# Designing a nanobody against ADP-ribose pyrophosphatase

The binder covers a stretch of β-strands and neighboring loops on ADP-ribose pyrophosphatase from Gammaproteobacteria, a surface that mixes hydrophobic side chains with acidic and basic ones. All structures here, and the effects of every sequence change, are computed rather than measured.

Target sequence: MRKTLQKTFSQSDVNILSEKTCYSGFLKIKQFQLKCRLFQGGWSEVFTRELVLRTPGVGVLLYDSKLDKLLMIEQFRIGCLQDDQNGPWALELVAGLIEDGEGSADVARREAEEEAGITLNRLISVCEYYNSPGASSEKLSIYCALIDLSNIEEGIFGLASEAENIRSIIIDRSTAEAAVQSGQINNAMSIIAIQWLALNLHELQHDQ

Starting nanobody: EVQLVESGGGLVQAGGSLRLSCVASGITISNDYMAWYRQPPGNERDWVATIFYDWKLYADSVKGRFTVSRDNAKNTLYLQMNSLEPEDTATYYCWDSDNEIWGQGTLVTVSS

Backbone model:
């Protein structure tokens, strides 16, 4: 019986032989030649992996514990273009990329102002995770912020010069949970945050 | 003008150390995906080390001997090279992937 989770290998069990840029446009793709230690012993042959280079990102779940409501956003996502059932507009957390000089909490505060017009106070750390580690460096941090939605109206945000058009949406928490179950909310960051909220609901409502 | 300028190269005996600097002007390099490359005489440019945020990667040939670092206040990328070997003789270049620019290079010669 395992008492603690331990991995067999670490960074010392990877040898990187070369790196190059194999695509450089809006996205950047790096190519590595590598050897890895094998679980059965020894080292692998040299193999190639491609990495989509991604800036770290941050999302914030905006929760009103008195009204039991969330503020989320809707925007176009190219990755969902072929989704006939839910369409290419995703329901998501307020989110953005880490810019120069920022910590992850700074991003949460900035994006809430920009995308929802809300000033945040206390942030609760939810988790940090790799979104697609088989092909991407993208690492995401999730926060929860307790807010007052009683005087907040839904609105339209975003920079037209960047083709960014965002609609804010206020929904019941239970509706969001059902939407995760049905697949209407279908991005990892939103699913993780909404399910985390359900697991911690008693504490968040009690401690407000 | 946007540029990267390497310095700190020179002649050193095997087993010695050097620290290379790459000073950026006209751009801010904090958090950028930046790399050091080297070109041995008569050969192609080879990757040496990468830094992206706090993530650092090294070619197997330099792992444990070289360290890449960045000082955001000075807008400067560094390569600390220890336990130098004659095979490390090359012109060393810095590269900023985000801005797609190269430095002019600094020559490192390691004598036996």
């Amino acid at each position: 019986m395992r008492k603690t989770l331990q991995k067999t290998f670490s960074q010392s069990d990877v040898n990187i032989l070369s790196e190059k840029t194999c695509y450089s446009g809006f996205l950047k793709i790096k190519q590595f030649q590598l050897k890895c230690r094998l679980f059965q012993g020894g080292w692998s042959e040299v193999f190639t992996r491609e990495l989509v280079l991604r800036t770290p990102g941050v999302g914030v779940l905006l929760y009103d514990s008195k009204l039991d409501k969330l503020l989320m956003i809707e925007q176009f996502r190219i990755g969902c273009l072929q989704d006939d059932q839910n369409g290419p507009w995703a329901l998501e957390l307020v989110a953005g990329l880490i810019e120069d000089g920022e910590g992850s909490a700074d991003v949460a505060r900035r994006e809430a102002e920009e995308e929802a017009g809300i000033t945040l106070n206390r942030l609760i750390s939810v988790c940090e995770y790799y979104n697609s580690p088989g092909a991407s460096s993208e690492k995401l941090s999730i926060y929860c912020a307790l807010i007052d939605l009683s005087n907040i109206e839904e609105g339209i945000f975003g920079l037209a010069s960047e083709a960014e058009n965002i609609r804010s949406i206020i929904i019941d928490r239970s509706t969001a949970e059902a939407a995760v179950q049905s697949g209407q909310i279908n991005n990892a960051m939103s699913i993780i945050a909404i399910q985390w909220l359900a697991l911690n609901l008693h504490e968040l409502q009690h401690d407000q | 003008e946007v540029q990267l300028v390497e310095s700190g190269g020179g002649l050193v005996q095997a087993g010695g150390s050097l620290r290379l600097s790459c000073v950026a002007s006209g751009i801010t390099i904090s958090n950028d995906y930046m790399a050091w490359y080297r070109q041995p005489p008569g050969n192609e440019r080879d990757w040496v080390a990468t830094i992206f945020y706090d993530w650092k990667l090294y070619a197997d040939s330099v792992k444990g001997r070289f360290t890449v670092s960045r000082d955001n206040a000075k807008n400067t990328l560094y390569l600390q090279m220890n336990s130098l070997e004659p095979e490390d003789t090359a012109t060393y270049y810095c590269w900023d992937s985000d801005n797609e620019i190269w430095g002019q290079g600094t020559l490192v010669t390691v004598s036996s």

Numbering is sequential along each chain, not by an antibody scheme. Changes are always in the binder. Each variant is compared with the template, the best design so far.

## Variant 1: Y33L + L57N

Problem: In CDR1, Y33 hydrogen-bonds to target E19 and packs against target E19, K30 and L53. In CDR2, L57 rests on target I16 and F32. What do leucine and asparagine do here?

Solution: Predicted binding is reduced, and the template stays. No reliable pose emerges. Leucine lacks the hydroxyl and asparagine is polar against a hydrophobic patch, so either could be responsible.

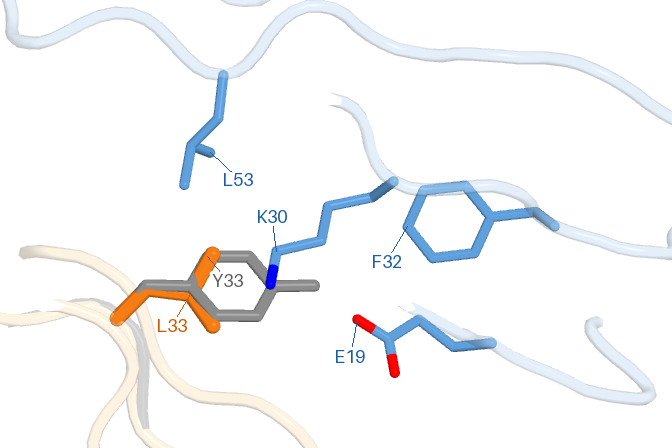
Y33L, laid onto the template's pose, with the old side chain gray, the new one orange and target E19, K30, F32 and L53 blue. Dashes in these pictures mark polar contacts in a single prediction; a bond that most other predictions lack is treated as absent in the text.

## Variant 2: S30Y + D98E

Problem: Binder S30 grazes target D100, and binder D98 grazes target K28. Do longer side chains matter?

Solution: Predicted binding is essentially unchanged, so neither change is kept. The tyrosine lies against target D100 and G101, apparently to little benefit, while the glutamate remains marginal.

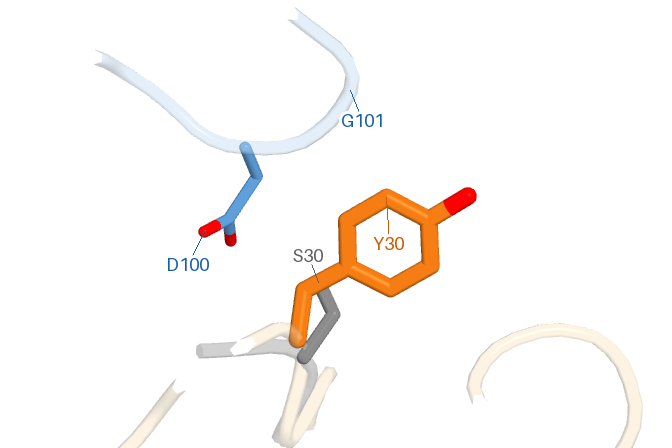
S30Y with target D100 and G101.

## Variant 3: F52L + L57F + Y58F

Problem: In CDR2, F52 contacts target L53 and R54, L57 covers target I16 and F32, and Y58 only brushes I16. How does this hydrophobic reshuffle fare?

Solution: Predicted affinity decreases, and the template stands. The pose is uncertain. A smaller residue at 52 or a bulkier one at 57 may spoil the fit.

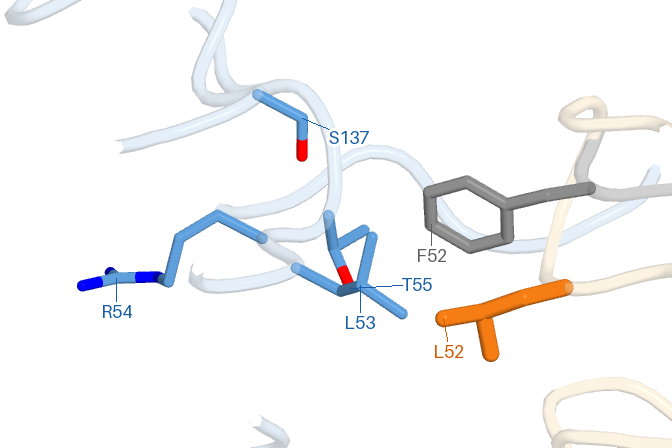
F52L with target L53, R54, T55 and S137.

## Variant 4: Y53L + S97D

Problem: Binder Y53 lies against target T55, P56 and I98 and hydrogen-bonds to the I98 backbone. In CDR3, S97 hydrogen-bonds to target K28 and K30. What follows from leucine and aspartate?

Solution: Predicted binding is improved, and this becomes the template. D97 forms salt bridges with both lysines and a hydrogen bond to target T21, while the leucine keeps only T55. Target E19 exchanges binder Y37 for W47 and T50 as hydrogen-bond partners. Charge pairing plausibly drives the gain, though neither change is tested alone.

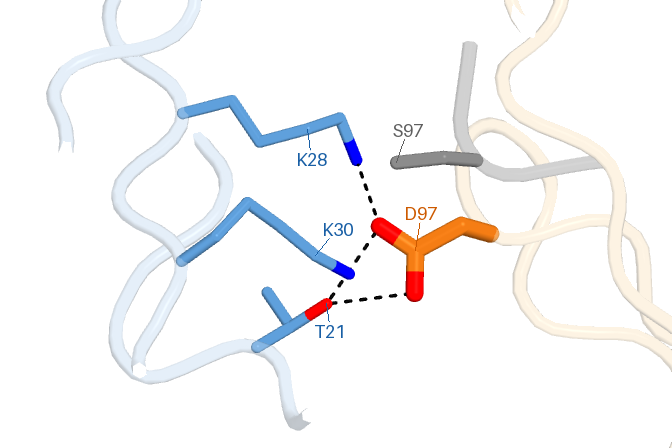
S97D with target T21, K28 and K30.

## Variant 5: F52W + A59W

Problem: Binder F52 now touches just target L53, and A59 hardly reaches target I16. Is there room for two tryptophans?

Solution: Predicted affinity increases greatly, and both join the template. W52 spans target L53, R54 and T55, and W59 meets target L17. Binder L53 and R70 also reach target D100. The broad rings probably bury surface that was left exposed.

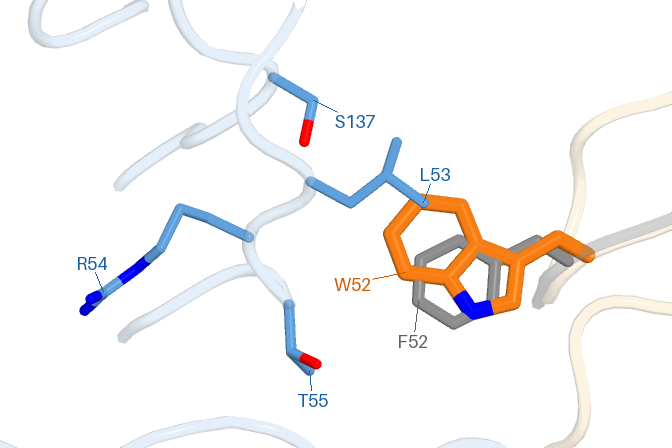
F52W with target L53, R54, T55 and S137.

## Variant 6: W52I + W59F

Problem: Binder W52 covers target L53 through T55, and W59 covers target L17. What happens with smaller hydrophobic residues?

Solution: The variant is predicted to bind much more weakly and is dropped. F59 still meets L17, but I52 retains only target L53, and binder Y33 loses target E19. This suggests that position 52 needs a broad ring.

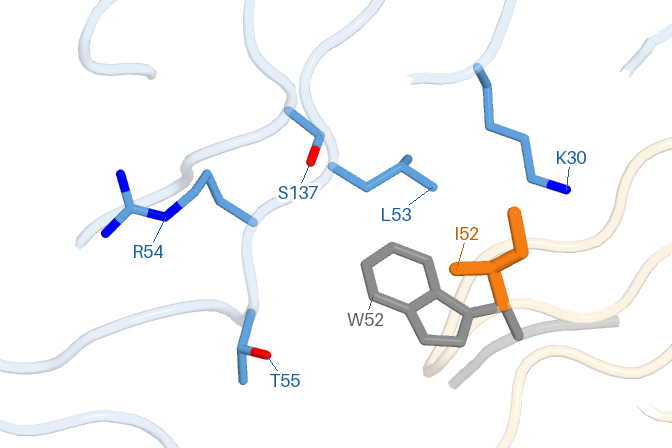
W52I with target K30, L53, R54, T55 and S137.

## Variant 7: W55S + Y58W

Problem: Binder W55 sits against target L51, L53 and S137, while Y58 skims target I16. What if the tryptophan moves from 55 to 58?

Solution: The predicted effect is strongly negative, and the template stays. The model finds no dependable pose. Serine probably leaves the target leucines uncovered, and bulk at 58 may add to the cost.

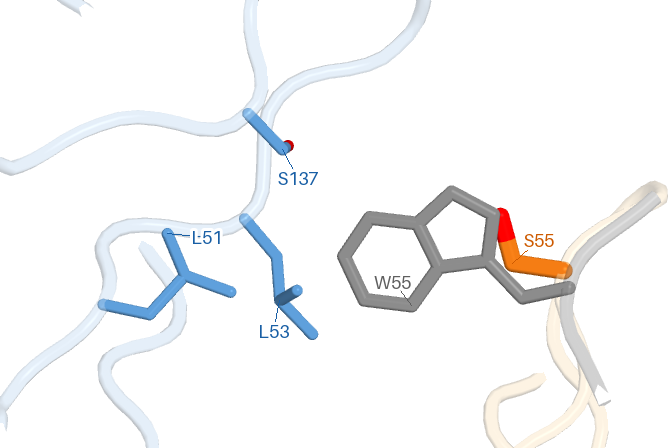
W55S with target L51, L53 and S137.

## Variant 8: D97W + D98G

Problem: Binder D97 engages target T21, K28 and K30, and D98 now forms a salt bridge with K28. How do tryptophan and glycine compare?

Solution: They are predicted to destabilize the complex greatly and are discarded. The binder's placement becomes unclear, plausibly because the target lysines lose both acidic partners.

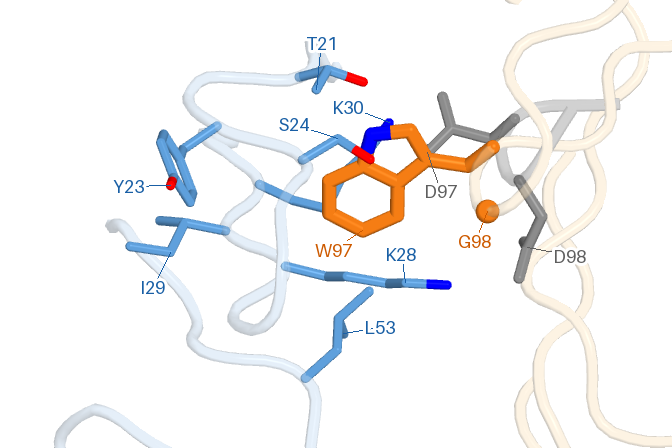
D97W + D98G with target residues including T21, K28 and K30.

## Variant 9: Y33L + T50I

Problem: Binder Y33 and T50 both hydrogen-bond to target E19. What is the effect of aliphatic replacements?

Solution: Predicted binding is sharply reduced, so the template holds. No trustworthy pose results. Surrounding a carboxylate with nonpolar groups while removing its hydrogen-bond donors is likely costly.

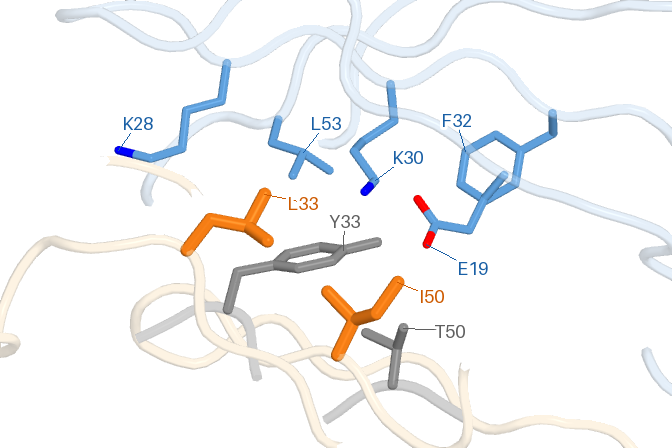
Y33L + T50I with target E19, K28, K30, F32 and L53.

## Variant 10: Y33T + T50N + D98E

Problem: Binder Y33 and T50 bond to target E19, and D98 pairs with target K28. What if all three change but stay polar?

Solution: Predicted affinity decreases steeply, and nothing is kept. The pose is unresolved. Polarity alone seems insufficient: threonine has neither the reach of tyrosine nor its ring.

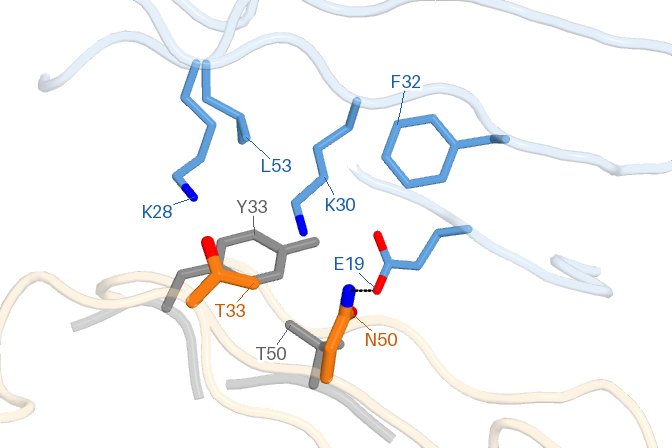
Y33T + T50N with target E19, K28, K30, F32 and L53.

## Variant 11: L57I + D97R

Problem: Binder L57 contacts target I16 and F32, and D97 bridges target K28 and K30. What do an isomer and a charge reversal do?

Solution: The predicted effect is strongly negative, leaving the template in place. Without a reliable pose, repulsion between arginine and the lysines is the likeliest explanation, though isoleucine may also fit poorly.

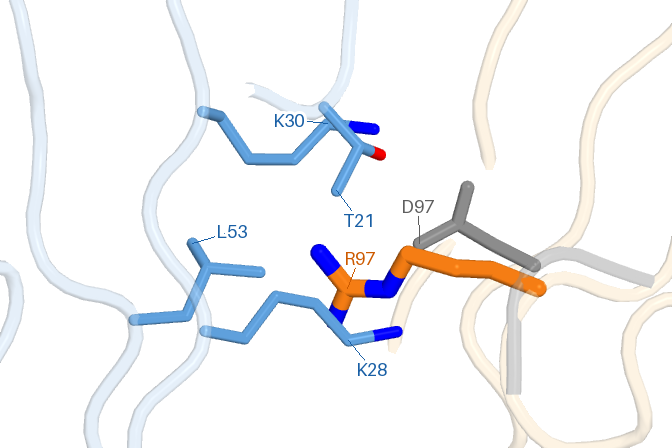
D97R, laid onto the template's pose, with target T21, K28, K30 and L53.

## Variant 12: S30T + Y33L + L57S

Problem: Binder S30 grazes target D100, Y33 bonds to target E19, and L57 covers target I16 and F32. How does this combination fare?

Solution: It is predicted to bind far more weakly and is set aside. No convincing pose appears. As in variant 1, losing both the tyrosine and the hydrophobic residue at 57 probably matters.

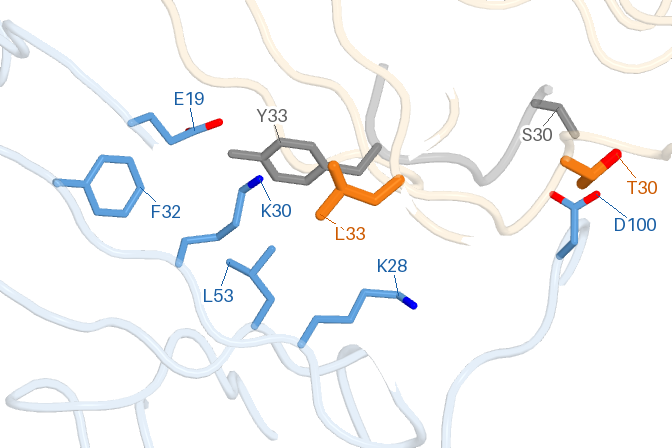
Y33L + S30T with target residues including E19, K30, L53 and D100.

## Variant 13: Y33N + W55F

Problem: Binder Y33 touches target E19, K30 and L53, and W55 touches target L51, L53 and S137. Can asparagine and phenylalanine fill these roles?

Solution: Predicted binding is greatly reduced, and the template stays. N33 contacts target K28 and hydrogen-bonds to K30 but misses E19, while F55 makes no lasting contact. Both seem too short for the original roles.

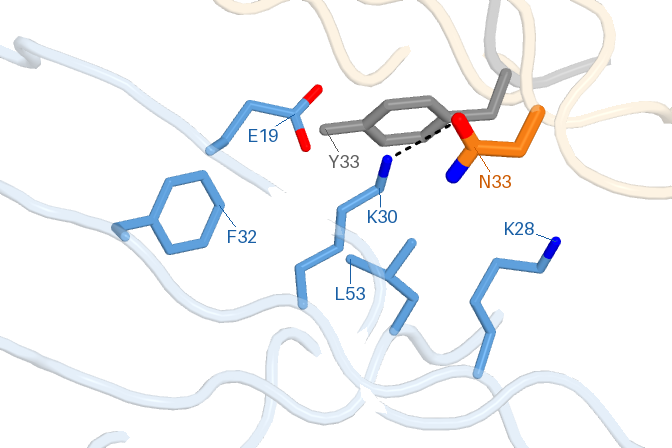
Y33N with target E19, K28, K30, F32 and L53.

## Variant 14: N31G + D32L + Y58A

Problem: Binder N31 brushes target D100, D32 has no stable partner, and Y58 skims target I16. What comes of changing these peripheral residues?

Solution: The changes are predicted to stabilize the complex and enter the template. The G31 backbone hydrogen-bonds to target D100, as do binder S30 and N72, while the R70 salt bridge disappears. Binder D60 gains a bond to target N15. L32 and A58 make little or no contact. Glycine may let CDR1 settle closer, but its share cannot be separated.

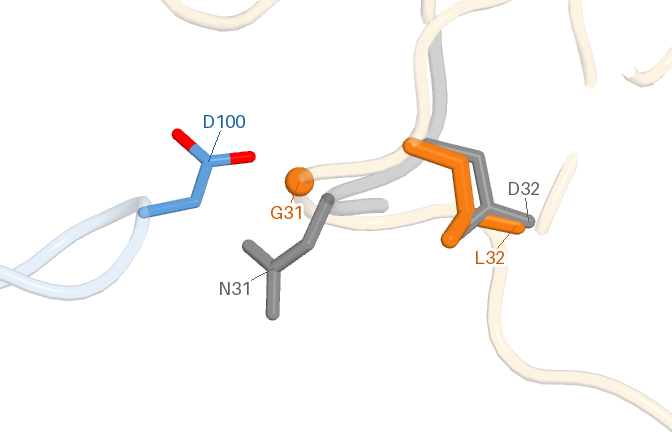
N31G + D32L with target D100.

## Variant 15: T50V + L53Y

Problem: Binder T50 hydrogen-bonds to target E19, and binder L53 leans on target D100. What happens with valine at 50 and the original tyrosine at 53?

Solution: Predicted affinity decreases greatly, and the template is retained. The tyrosine touches target T55 and D100, but V50 loses steady contact. Valine resembles threonine without the hydroxyl, so the missing E19 bond is a plausible cause.

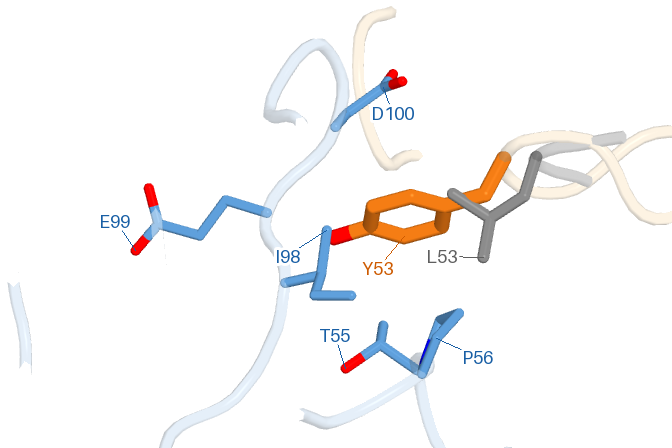
L53Y with target T55, P56, I98, E99 and D100.

## Variant 16: S30T + L57A

Problem: Binder S30 hydrogen-bonds to target D100, and L57 covers target I16 and F32. What do threonine and alanine do?

Solution: The predicted effect is negative, so neither is adopted. T30 touches D100 without the bond, and A57 scarcely reaches I16. Binder W55 abandons its usual partners for target F32, perhaps filling the space leucine leaves.

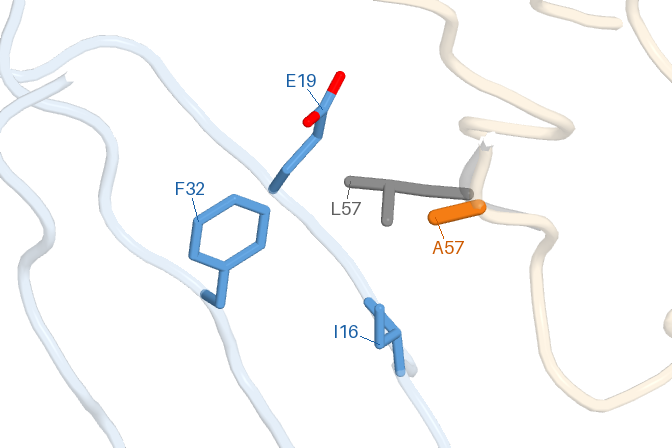
L57A with target I16, E19 and F32.

## Variant 17: W55Y + D98S

Problem: Binder W55 contacts target L51, L53 and S137, and D98 pairs with target K28. How do tyrosine and serine fare?

Solution: Predicted binding is much reduced, and the template stays. Y55 holds no steady contact, and S98 only grazes K28. Lost packing and a lost salt bridge may both contribute.

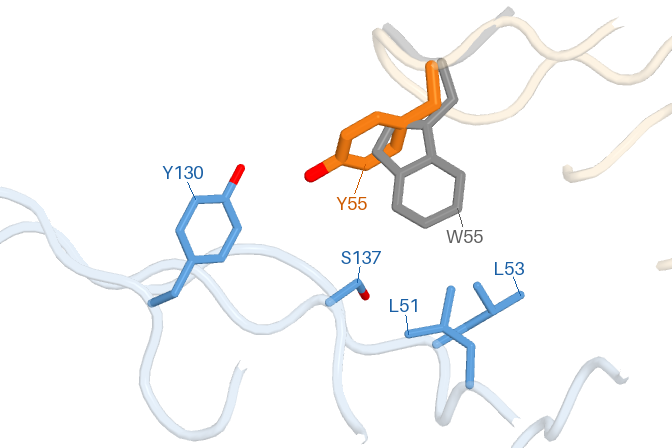
W55Y with target L51, L53, Y130 and S137.

## The final design

Variant 14 is the best overall, carrying N31G + D32L + F52W + Y53L + Y58A + A59W + S97D. It is predicted to bind far more tightly than the start, with a confidently modelled interface.

Final sequence: EVQLVESGGGLVQAGGSLRLSCVASGITISGLYMAWYRQPPGNERDWVATIWLDWKLAWDSVKGRFTVSRDNAKNTLYLQMNSLEPEDTATYYCWDDDNEIWGQGTLVTVSS

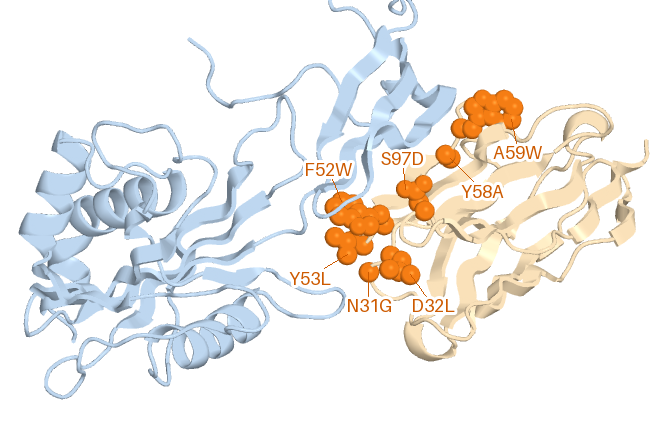
The whole final complex, with the target pale blue, the binder pale orange and side chains that differ from the start as orange spheres.

## What this target wants

Because changes come in groups, preferences at single positions are inferences. The predictions favor hydrogen-bond donors around target E19, supplied by binder Y33, W47 and T50, and acidic residues at binder 97 and 98 facing target K28 and K30.

They also favor broad hydrophobic coverage: binder W52 over target L53 through T55, W55 against target L51, L53 and S137, L57 on target I16 and F32, and W59 on target L17. At the edges, binder S30, G31 and N72 hydrogen-bond to target D100, while framework D60 and K63 hold the target strand from V14 to I16.

The predictions disfavor replacing binder Y33 or L57, shrinking the rings at 52 or 55, removing the hydroxyl at 50, and putting bulk or positive charge at 97.